# A minibinder for an aminotransferase-fold enzyme

The target is an aminotransferase class I/II-fold pyridoxal phosphate-dependent enzyme.

Target sequence: MNSRILLSSPHMGGTEEKYVAKAFKDNWIAPLGENVDKFEESITKYTGSKGGASALSSGTAAIHLALRLLNVGKNDIVFAPSFTFIATVNPILYQGAVPVFIDSEPNTWNMSPVALESALEEAERNNQLPKAIIVVNLYGQMADYERILAIANQFNVPVIEDAAESLGSTYKGISSGLFGTIGIYSFNGNKIITTSGGGALVSSDKKYVEHSRFLATQARDQAPYYQHSEIGYNYRLSNISAGIGRGQMEVLNDRVAKRREIFNRYKEAFSGIDRIEMMPEVDGMVPNRWLSTLTINDYNSIDQVVNVINKLNEKNIETRALWKPLHLQPVFQGVKMYYHDNNLSVSEKLFNSGLCLPSGSNMTDSEQEFVIDEFKKIFK

Starting binder: SVSEEEIARIAAELEANGFTVIQPAKSDDPKTPFMLVRKGNNLPRLFRLDRATAREIIRQLREARQ

Predicted starting complex, target first:
């Protein structure tokens, strides 16, 4: 029986256990300590974040705090991409706010600047401008920040950059996470690097980073007793998980290089198959290629994609459909949606035609060749 | 091409005029001709830095400094 080839499994660098062992030795078994501080410092140094970094319990917690820091509350409007994982938008509902979905563009698969501009123009006419815009860098591909930031600045609306999938990506030489008012990373088990579970919040304005730590520690006032002027959360990262994070940051560039190599091997292998197109390459973007994604250009139904997934699963190859667009989710029936093209939803077309292939940095070359060979058999 | 000294001077002029330089451009490296800045708490702005834009930025900032 063949060993199962996973989509994206954790890949230790070898020093993570050292930092975890030190937390046990020094008895820092708590959501504070040297590992938390050093992990924050390593994120700050790697990204160039001028305001530093706040290590948090999850990417979802980081988005939640970002909305809180931007004063998003009950009945406020938040624009978000439809083509993303639900964790991007769940915190909007935690705040009692109202999501509005913005379609993808074909060039990046990320938020359409055309749809965003249309949504903001209508919102302005109706005196219903959003309190914030969440922008996702899907599968490690950067959004078109040159256009998105220009549009958002025209309407004076802050951006939360959800870089959960894009740590290590760059756009025009600038690190993923720096383009918003606040940036977000995730270190869940399947990310490019992991802390078992974790996240981070970054900003060029240290006020946001410092206040995120305050909120993440129950919003405790500075007093000789426990006093609270705000409701906070228990959202700090464990010193154990941060120890894993310290080791993981040491190998991040190697993981980026390997995931890009894996993507390029798929691209080269499928270059002779006209109906197969890898996620686009865009000038000025260097995506981390967290997951290698593609479309089958003549597919128009998720059932066709699921058939490919099932055939590969029979060979012990894990693949996955692209994210189901949030405007198609049962829980979001009736949520307002703005489309890239009046006739067609880009995110729906991508969902109905694309999938993720095994992309883990610990996948061997022979394992990837096996994936390539089995995939090619389906499309001859 | 824009030298590292010119980039540093532009960054200093921007900061003197209430901007925060989030990511400075790097000299003539094709991968880093872009600068990311913000004014106060405002959303970041991205712009390409070349010799013509560098001169125009400095001129506009000096005129606004009154």
């Amino acid at each position: 029986m063949n060993s199962r080839i996973l989509l994206s499994s954790p890949h230790m660098g070898g020093t993570e256990e050292k930092y975890v062992a030190k937390a046990f030795k020094d008895n820092w078994i708590a959501p504070l300590g040297e590992n938390v501080d050093k992990f924050e410092e390593s994120i700050t140094k790697y990204t160039g974040s001028k305001g530093g970094a706040s290590a948090l319990s999850s990417g979802t917690a980081a988005i939640h705090l970002a909305l809180r820091l931007l004063n998003v509350g009950k009945n406020d409007i938040v624009f978000a991409p439809s083509f993303t994982f639900i964790a991007t938008v769940n915190p909007i509902l935690y705040q009692g706010a109202v999501p509005v979905f913005i379609d993808s563009e074909p060039n990046t698969w990320n938020m359409s600047p055309v749809a965003l501009e249309s949504a903001l123009e209508e919102a302005e006419r109706n005196n219903q401008l959003p309190k914030a815009i969440i922008v996702v860098n899907l599968y490690g591909q950067m959004a078109d920040y040159e256009r998105i930031l220009a549009i958002a600045n025209q309407f004076n609306v802050p951006v939360i950059e959800d870089a959960a999938e894009s740590l290590g990506s760059t756009y025009k030489g600038i690190s993923s996470g720096l383009f918003g008012t606040i940036g977000i990373y995730s270190f869940n088990g399947n990310k490019i690097i992991t802390t078992s579970g974790g996240g981070a919040l970054v900003s060029s304005d240290k006020k946001y980073v410092e206040h995120s730590r305050f909120l993440a520690t129950q919003a405790r006032d500075q007093a000789p007793y426990y006093q609270h002027s705000e409701i906070g959360y228990n959202y700090r990262l464990s010193n154990i998980s941060a120890g894993i994070g310290r080791g993981q940051m040491e190998v991040l560039n190697d993981r980026v290089a390997k995931r890009r190599e894996i993507f390029n091997r798929y691209k080269e292998a499928f270059s002779g198959i006209d109906r197969i197109e890898m996620m686009p390459e865009v000038d000025g973007m260097v995506p981390n290629r967290w997951l290698s994604t593609l479309t089958i250009n003549d597919y128009n139904s998720i059932d066709q994609v699921v058939n490919v997934i099932n055939k590969l699963n029979e060979k012990n190859i894990e693949t996955r459909a692209l994210w189901k667009p949030l405007h198609l989710q049962p829980v979001f029936q009736g949520v307002k949606m703005y489309y890239h093209d009046n006739n067609l939803s880009v995110s729906e077309k991508l969902f109905n035609s694309g999938l993720c292939l095994p992309s883990g940095s610990n996948m061997t070359d022979s394992e990837q060749e096996f994936v390539i060979d089995e995939f090619k058999k389906i499309f001859k | 091409s824009v030298s590292e000294e010119e980039i540093a001077r532009i960054a200093a002029e921007l900061e003197a005029n209430g901007f925060t330089v989030i990511q400075p451009a790097k000299s003539d490296d094709p991968k880093t001709p872009f600068m990311l800045v913000r004014k106060g708490n405002n959303l970041p702005r991205l712009f390409r830095l070349d010799r013509a834009t560098a001169r125009e930025i400095i001129r506009q900032l000096r005129e606004a400094r009154q």

All structures and outcomes described here are predictions from a structural model, plausible but never measured.

## The binder's second strand and adjoining loop

Does F34L make the starting design a weaker binder?

Prediction: Yes, it is expected to bind more weakly. Binder F34, on the second strand, rests against target K172, whereas the leucine candidate has no reliable bound position. A flat ring may cover the hydrocarbon stem of lysine better than a smaller, branched side chain. The starting design remains the reference, the best design so far.

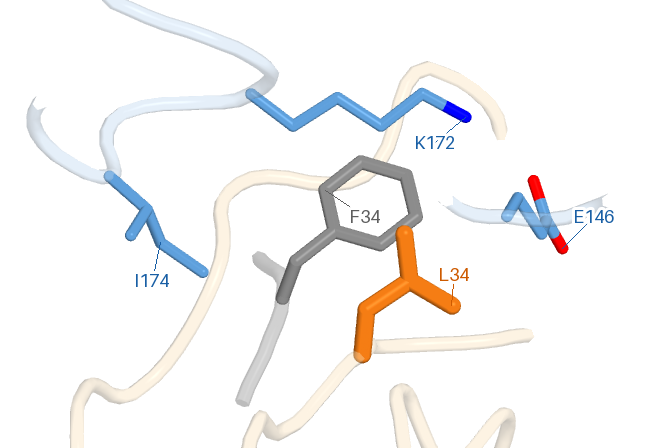
F34L near target E146, K172 and I174, with the old side chain gray, the new one orange and target residues blue. Throughout, dashed lines are the polar contacts of just the one model drawn; the text follows the consensus of the predictions, so the two can differ.

Can N42G+R45Q+I57L be regarded as beneficial for engaging the target?

Prediction: Yes, the combination is modelled as beneficial. Binder positions 42, in the loop, and 57, in the second helix, make no lasting target contact before or after. On the third strand, R45 lies against target N153, which Q45 only grazes. Binder F34 gains contact with target E146, while binder L43 trades target L149, A152 and V159 for N156 and V157.

Glycine may let the loop settle differently, but no single mutation can be credited. All three enter the reference.

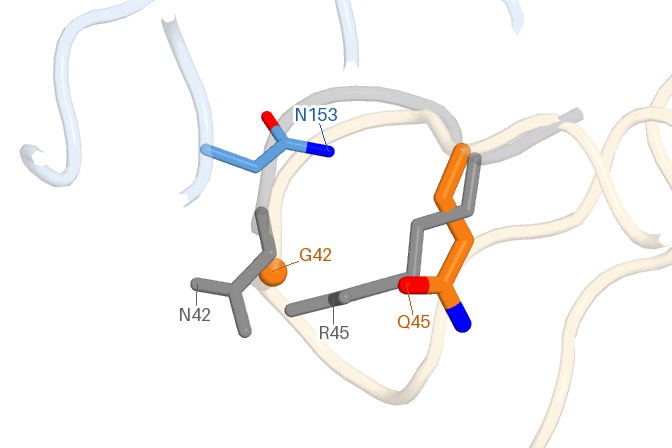
R45Q and N42G, shown with target N153.

How does P33A change affinity for the target?

Prediction: It probably raises it. Neither proline nor alanine at this second-strand position touches the target consistently, so the contacts do not explain the gain. Alanine restores a backbone NH and relaxes proline's restricted geometry, which might suit the strand next to binder F34. P33A is carried forward.

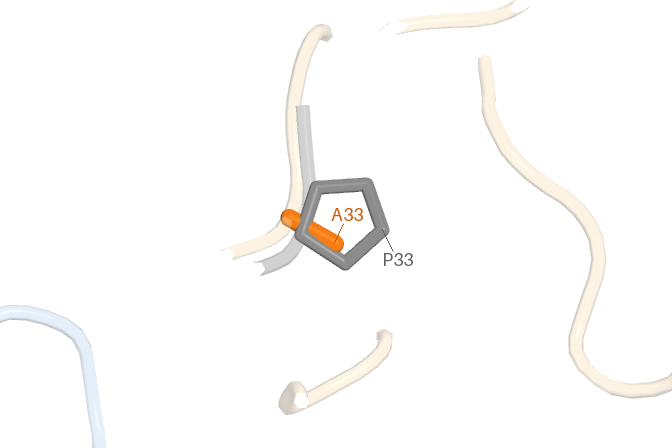
P33A, with no target residue near enough to be drawn.

Would R38M weaken the binder's hold on the target?

Prediction: Yes, computed binding is far weaker. Binder R38, on the second strand, hydrogen-bonds to both the backbone and side chain of target S204 and lies against D205. Methionine touches both residues but makes neither bond, and binder Q23 also loses its hydrogen bond to the backbone of target S175. The site appears to need arginine's hydrogen-bond donors as well as its length. The reference keeps R38.

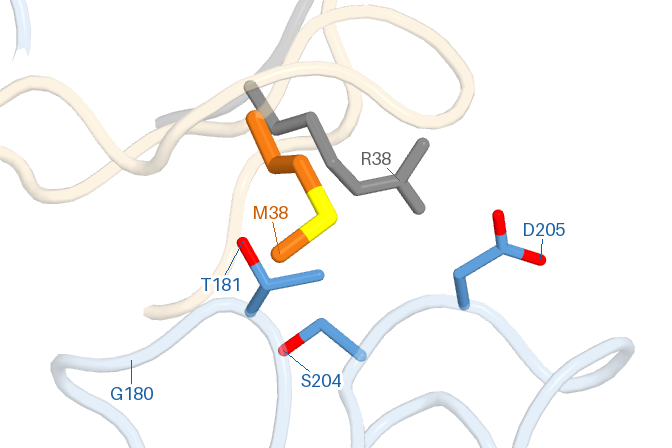
R38M beside target G180, T181, S204 and D205.

Is R38I+L43F+R48K beneficial for target engagement?

Prediction: No, it is expected to be severely detrimental. In the reference, binder R38 bonds to target S204, loop residue L43 sits against target N153, N156, V157 and P158, and third-strand R48 forms a salt bridge with target E146. The candidate cannot be placed on the target with confidence, so its contacts are unknown.

Isoleucine, like methionine, cannot supply the side-chain hydrogen bonds of R38. That may contribute, but the effects of the bulkier F43 and the still-positive K48 cannot be separated from it. None of the three is kept.

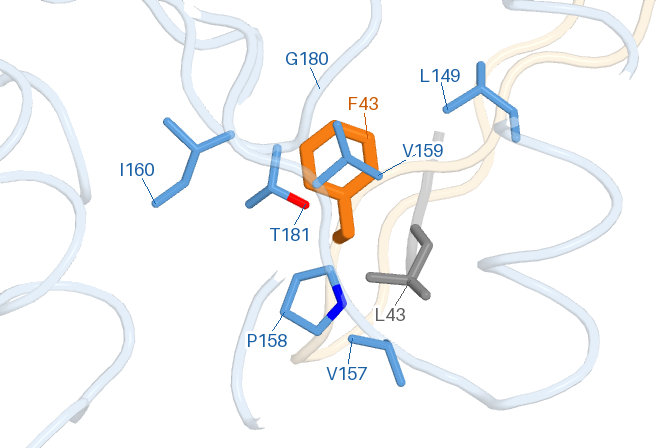
L43F, with the candidate laid onto the reference pose, among target L149, V157, P158, V159, I160, G180 and T181.

## Contacts along the binder's strands

What does L46N do to affinity?

Prediction: It probably lowers it sharply. Binder L46, on the third strand, nestles against target E146 and Y171, and with asparagine no dependable binding arrangement emerges. Leucine can cover a tyrosine ring and the carbon stem of glutamate, while a small polar amide is presumably a poor match for those surfaces. L46 stays.

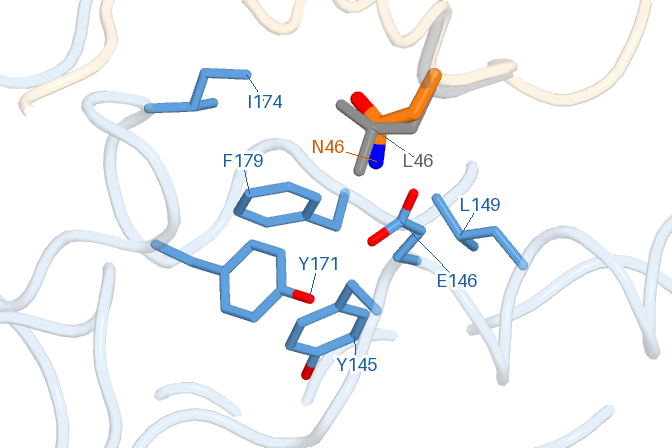
L46N, overlaid on the reference pose, near target Y145, E146, L149, Y171, I174 and F179.

Is the binder weaker with V21M?

Prediction: Yes, it is modelled as weaker. Binder V21, on the first strand, uses its backbone to hydrogen-bond to target K50, whereas M21 hardly reaches that residue. Because the lost bond belongs to the backbone, the side chain's effect is likely indirect. Valine favors strand geometry and may hold the backbone in a better position. The reference retains V21.

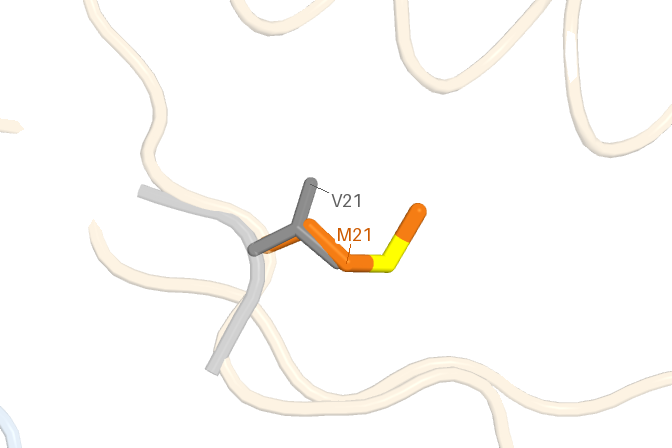
V21M, with no target residue within drawing distance.

Can I22F be counted as a benefit to binding?

Prediction: No, its computed effect is detrimental. Binder I22, also on the first strand, contacts target L178 and S204. Phenylalanine keeps L178 but meets K50 in place of S204. Both binder neighbors suffer: V21 loses its bond to target K50, and Q23 loses its bond to the backbone of target T47 and its contact with I174. The larger ring may push the strand out of position. The mutation is dropped.

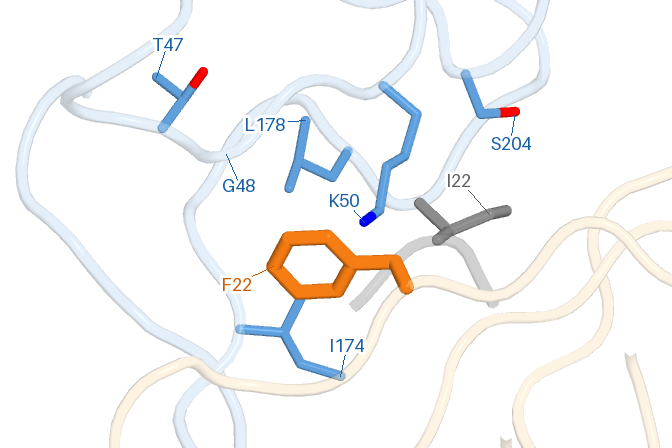
I22F among target T47, G48, K50, I174, L178 and S204.

How does affinity respond to L36E?

Prediction: It probably falls steeply. Binder L36, in the second strand, lies on a hydrophobic patch formed by target I174, L178 and F179. The glutamate candidate yields no trustworthy complex. Burying a carboxylate there would likely strip away its water without offering a compensating charge. L36 remains in the reference.

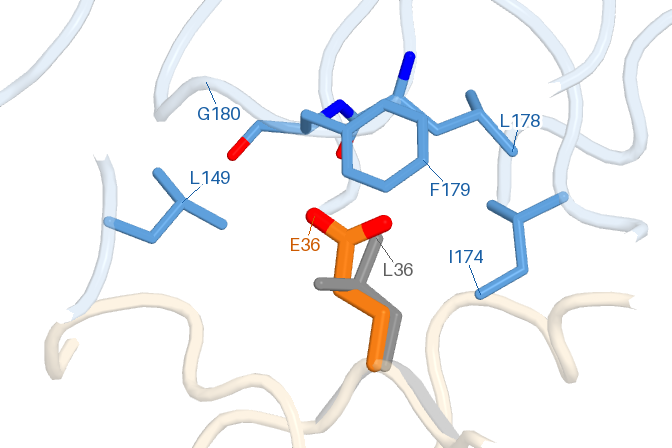
L36E, superimposed on the reference pose, with target L149, I174, L178, F179 and G180.

## The binder's loop and flanking strands

Does L43R leave the binder with a weaker grip?

Prediction: Yes, weaker binding is expected. In the loop, binder L43 touches target N153, N156, V157 and P158. Arginine adds a hydrogen bond to N156 and still meets P158, but gives up N153 and V157. Binder Q23 also loses its bond to the backbone of target T47. The new polar contact apparently does not repay these losses, and the reference is unchanged.

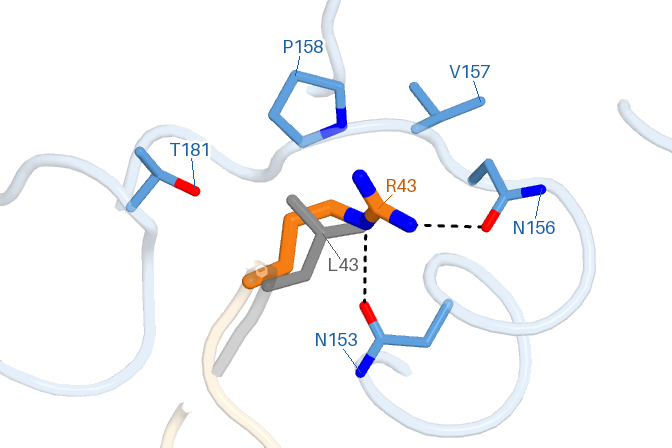
L43R beside target N153, N156, V157, P158 and T181.

Does F34Y benefit engagement of the target?

Prediction: No, it is modelled as making little difference. On the binder's second strand, tyrosine rests against target E146 and K172 just as phenylalanine does. The shared ring seems to do the work, with no new bond from the hydroxyl. The reference keeps F34.

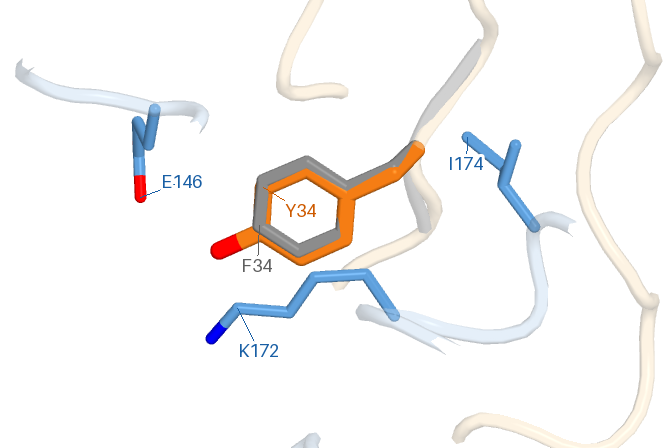
F34Y near target E146, K172 and I174.

How does F34W alter affinity?

Prediction: It probably raises it. Tryptophan keeps the same target partners, E146 and K172. Elsewhere, binder Q45 gains contact with target N153, while binder R48 loses its salt bridge to target E146. A broader ring may cover the glutamate and lysine stems more fully, a reading consistent with leucine faring worse and tyrosine matching phenylalanine. F34W joins the reference.

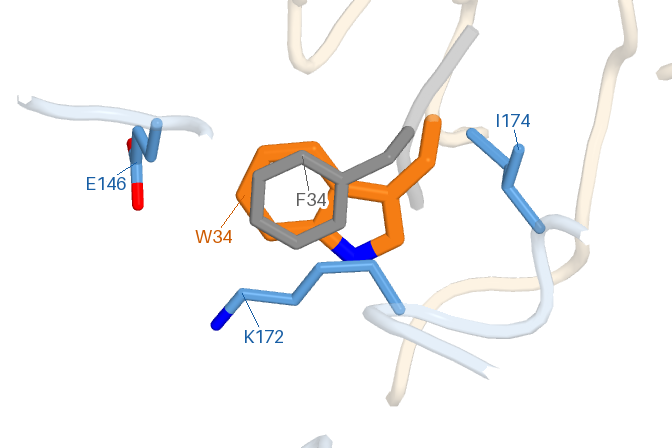
F34W near target E146, K172 and I174.

Would Q23N+P44V+Q45N make this a weaker binder?

Prediction: Yes, it is computed to be much weaker. Binder Q23, on the first strand, hydrogen-bonds to the backbones of target T47 and S175 and lies against I174 and L178. The shorter asparagine only brushes these residues. In the binder's loop, V44 preserves proline's backbone bond to target N153 and its contacts with F179 and G180, but loses T181. Binder N45 touches target N153 as Q45 does.

Binder R38 gains a salt bridge to target D205, while binder E15 loses one to target K50. Lost reach at position 23 is a plausible cause of the decline, though no candidate isolates it. None of these mutations is retained.

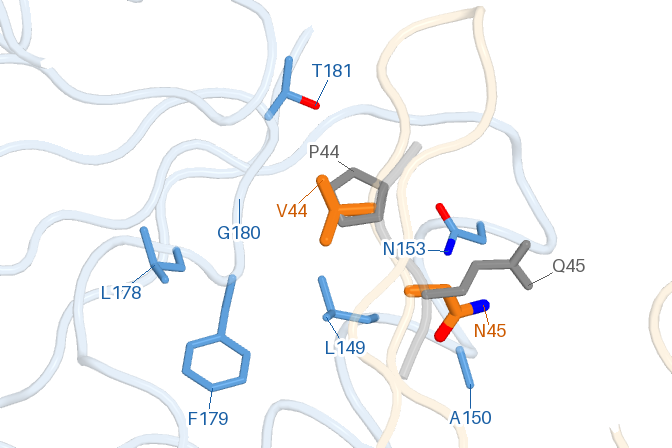
P44V and Q45N with target L149, A150, N153, L178, F179, G180 and T181.

## The whole interface

The best design carries P33A+F34W+N42G+R45Q+I57L. It is predicted to bind far better than the starting design, and its interface is modelled with confidence.

Final binder: SVSEEEIARIAAELEANGFTVIQPAKSDDPKTAWMLVRKGNGLPQLFRLDRATARELIRQLREARQ

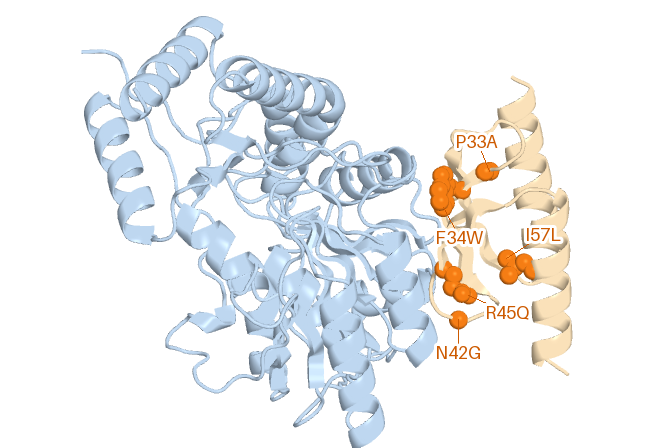
The final complex, with the target pale blue, the binder pale orange and side chains that differ from the start shown as orange spheres.

The predictions favor hydrophobic contacts supported by well-placed hydrogen bonds. Leucine suits binder position 36 against target I174, L178 and F179, position 46 against target E146 and Y171, and position 43 against target N156, V157 and P158. Binder position 34 prefers an aromatic ring over target E146 and K172, with tryptophan the best of those tried.

For polar contacts, they favor binder R38 bonding to target S204 and, less certainly, binder Q23 reaching the backbones of target T47 and S175. The backbones of binder V21 and P44 bond to target K50 and N153 respectively, and binder E15 pairs with K50. Compact, branched side chains suit binder positions 21 and 22, and alanine is preferred to proline at 33 despite making no steady contact.

The changes to avoid in the binder, on these predictions, are polar or charged replacements for the interface leucines, loss of the ring at 34, a nonpolar side chain at 38, and extra bulk at 21 or 22.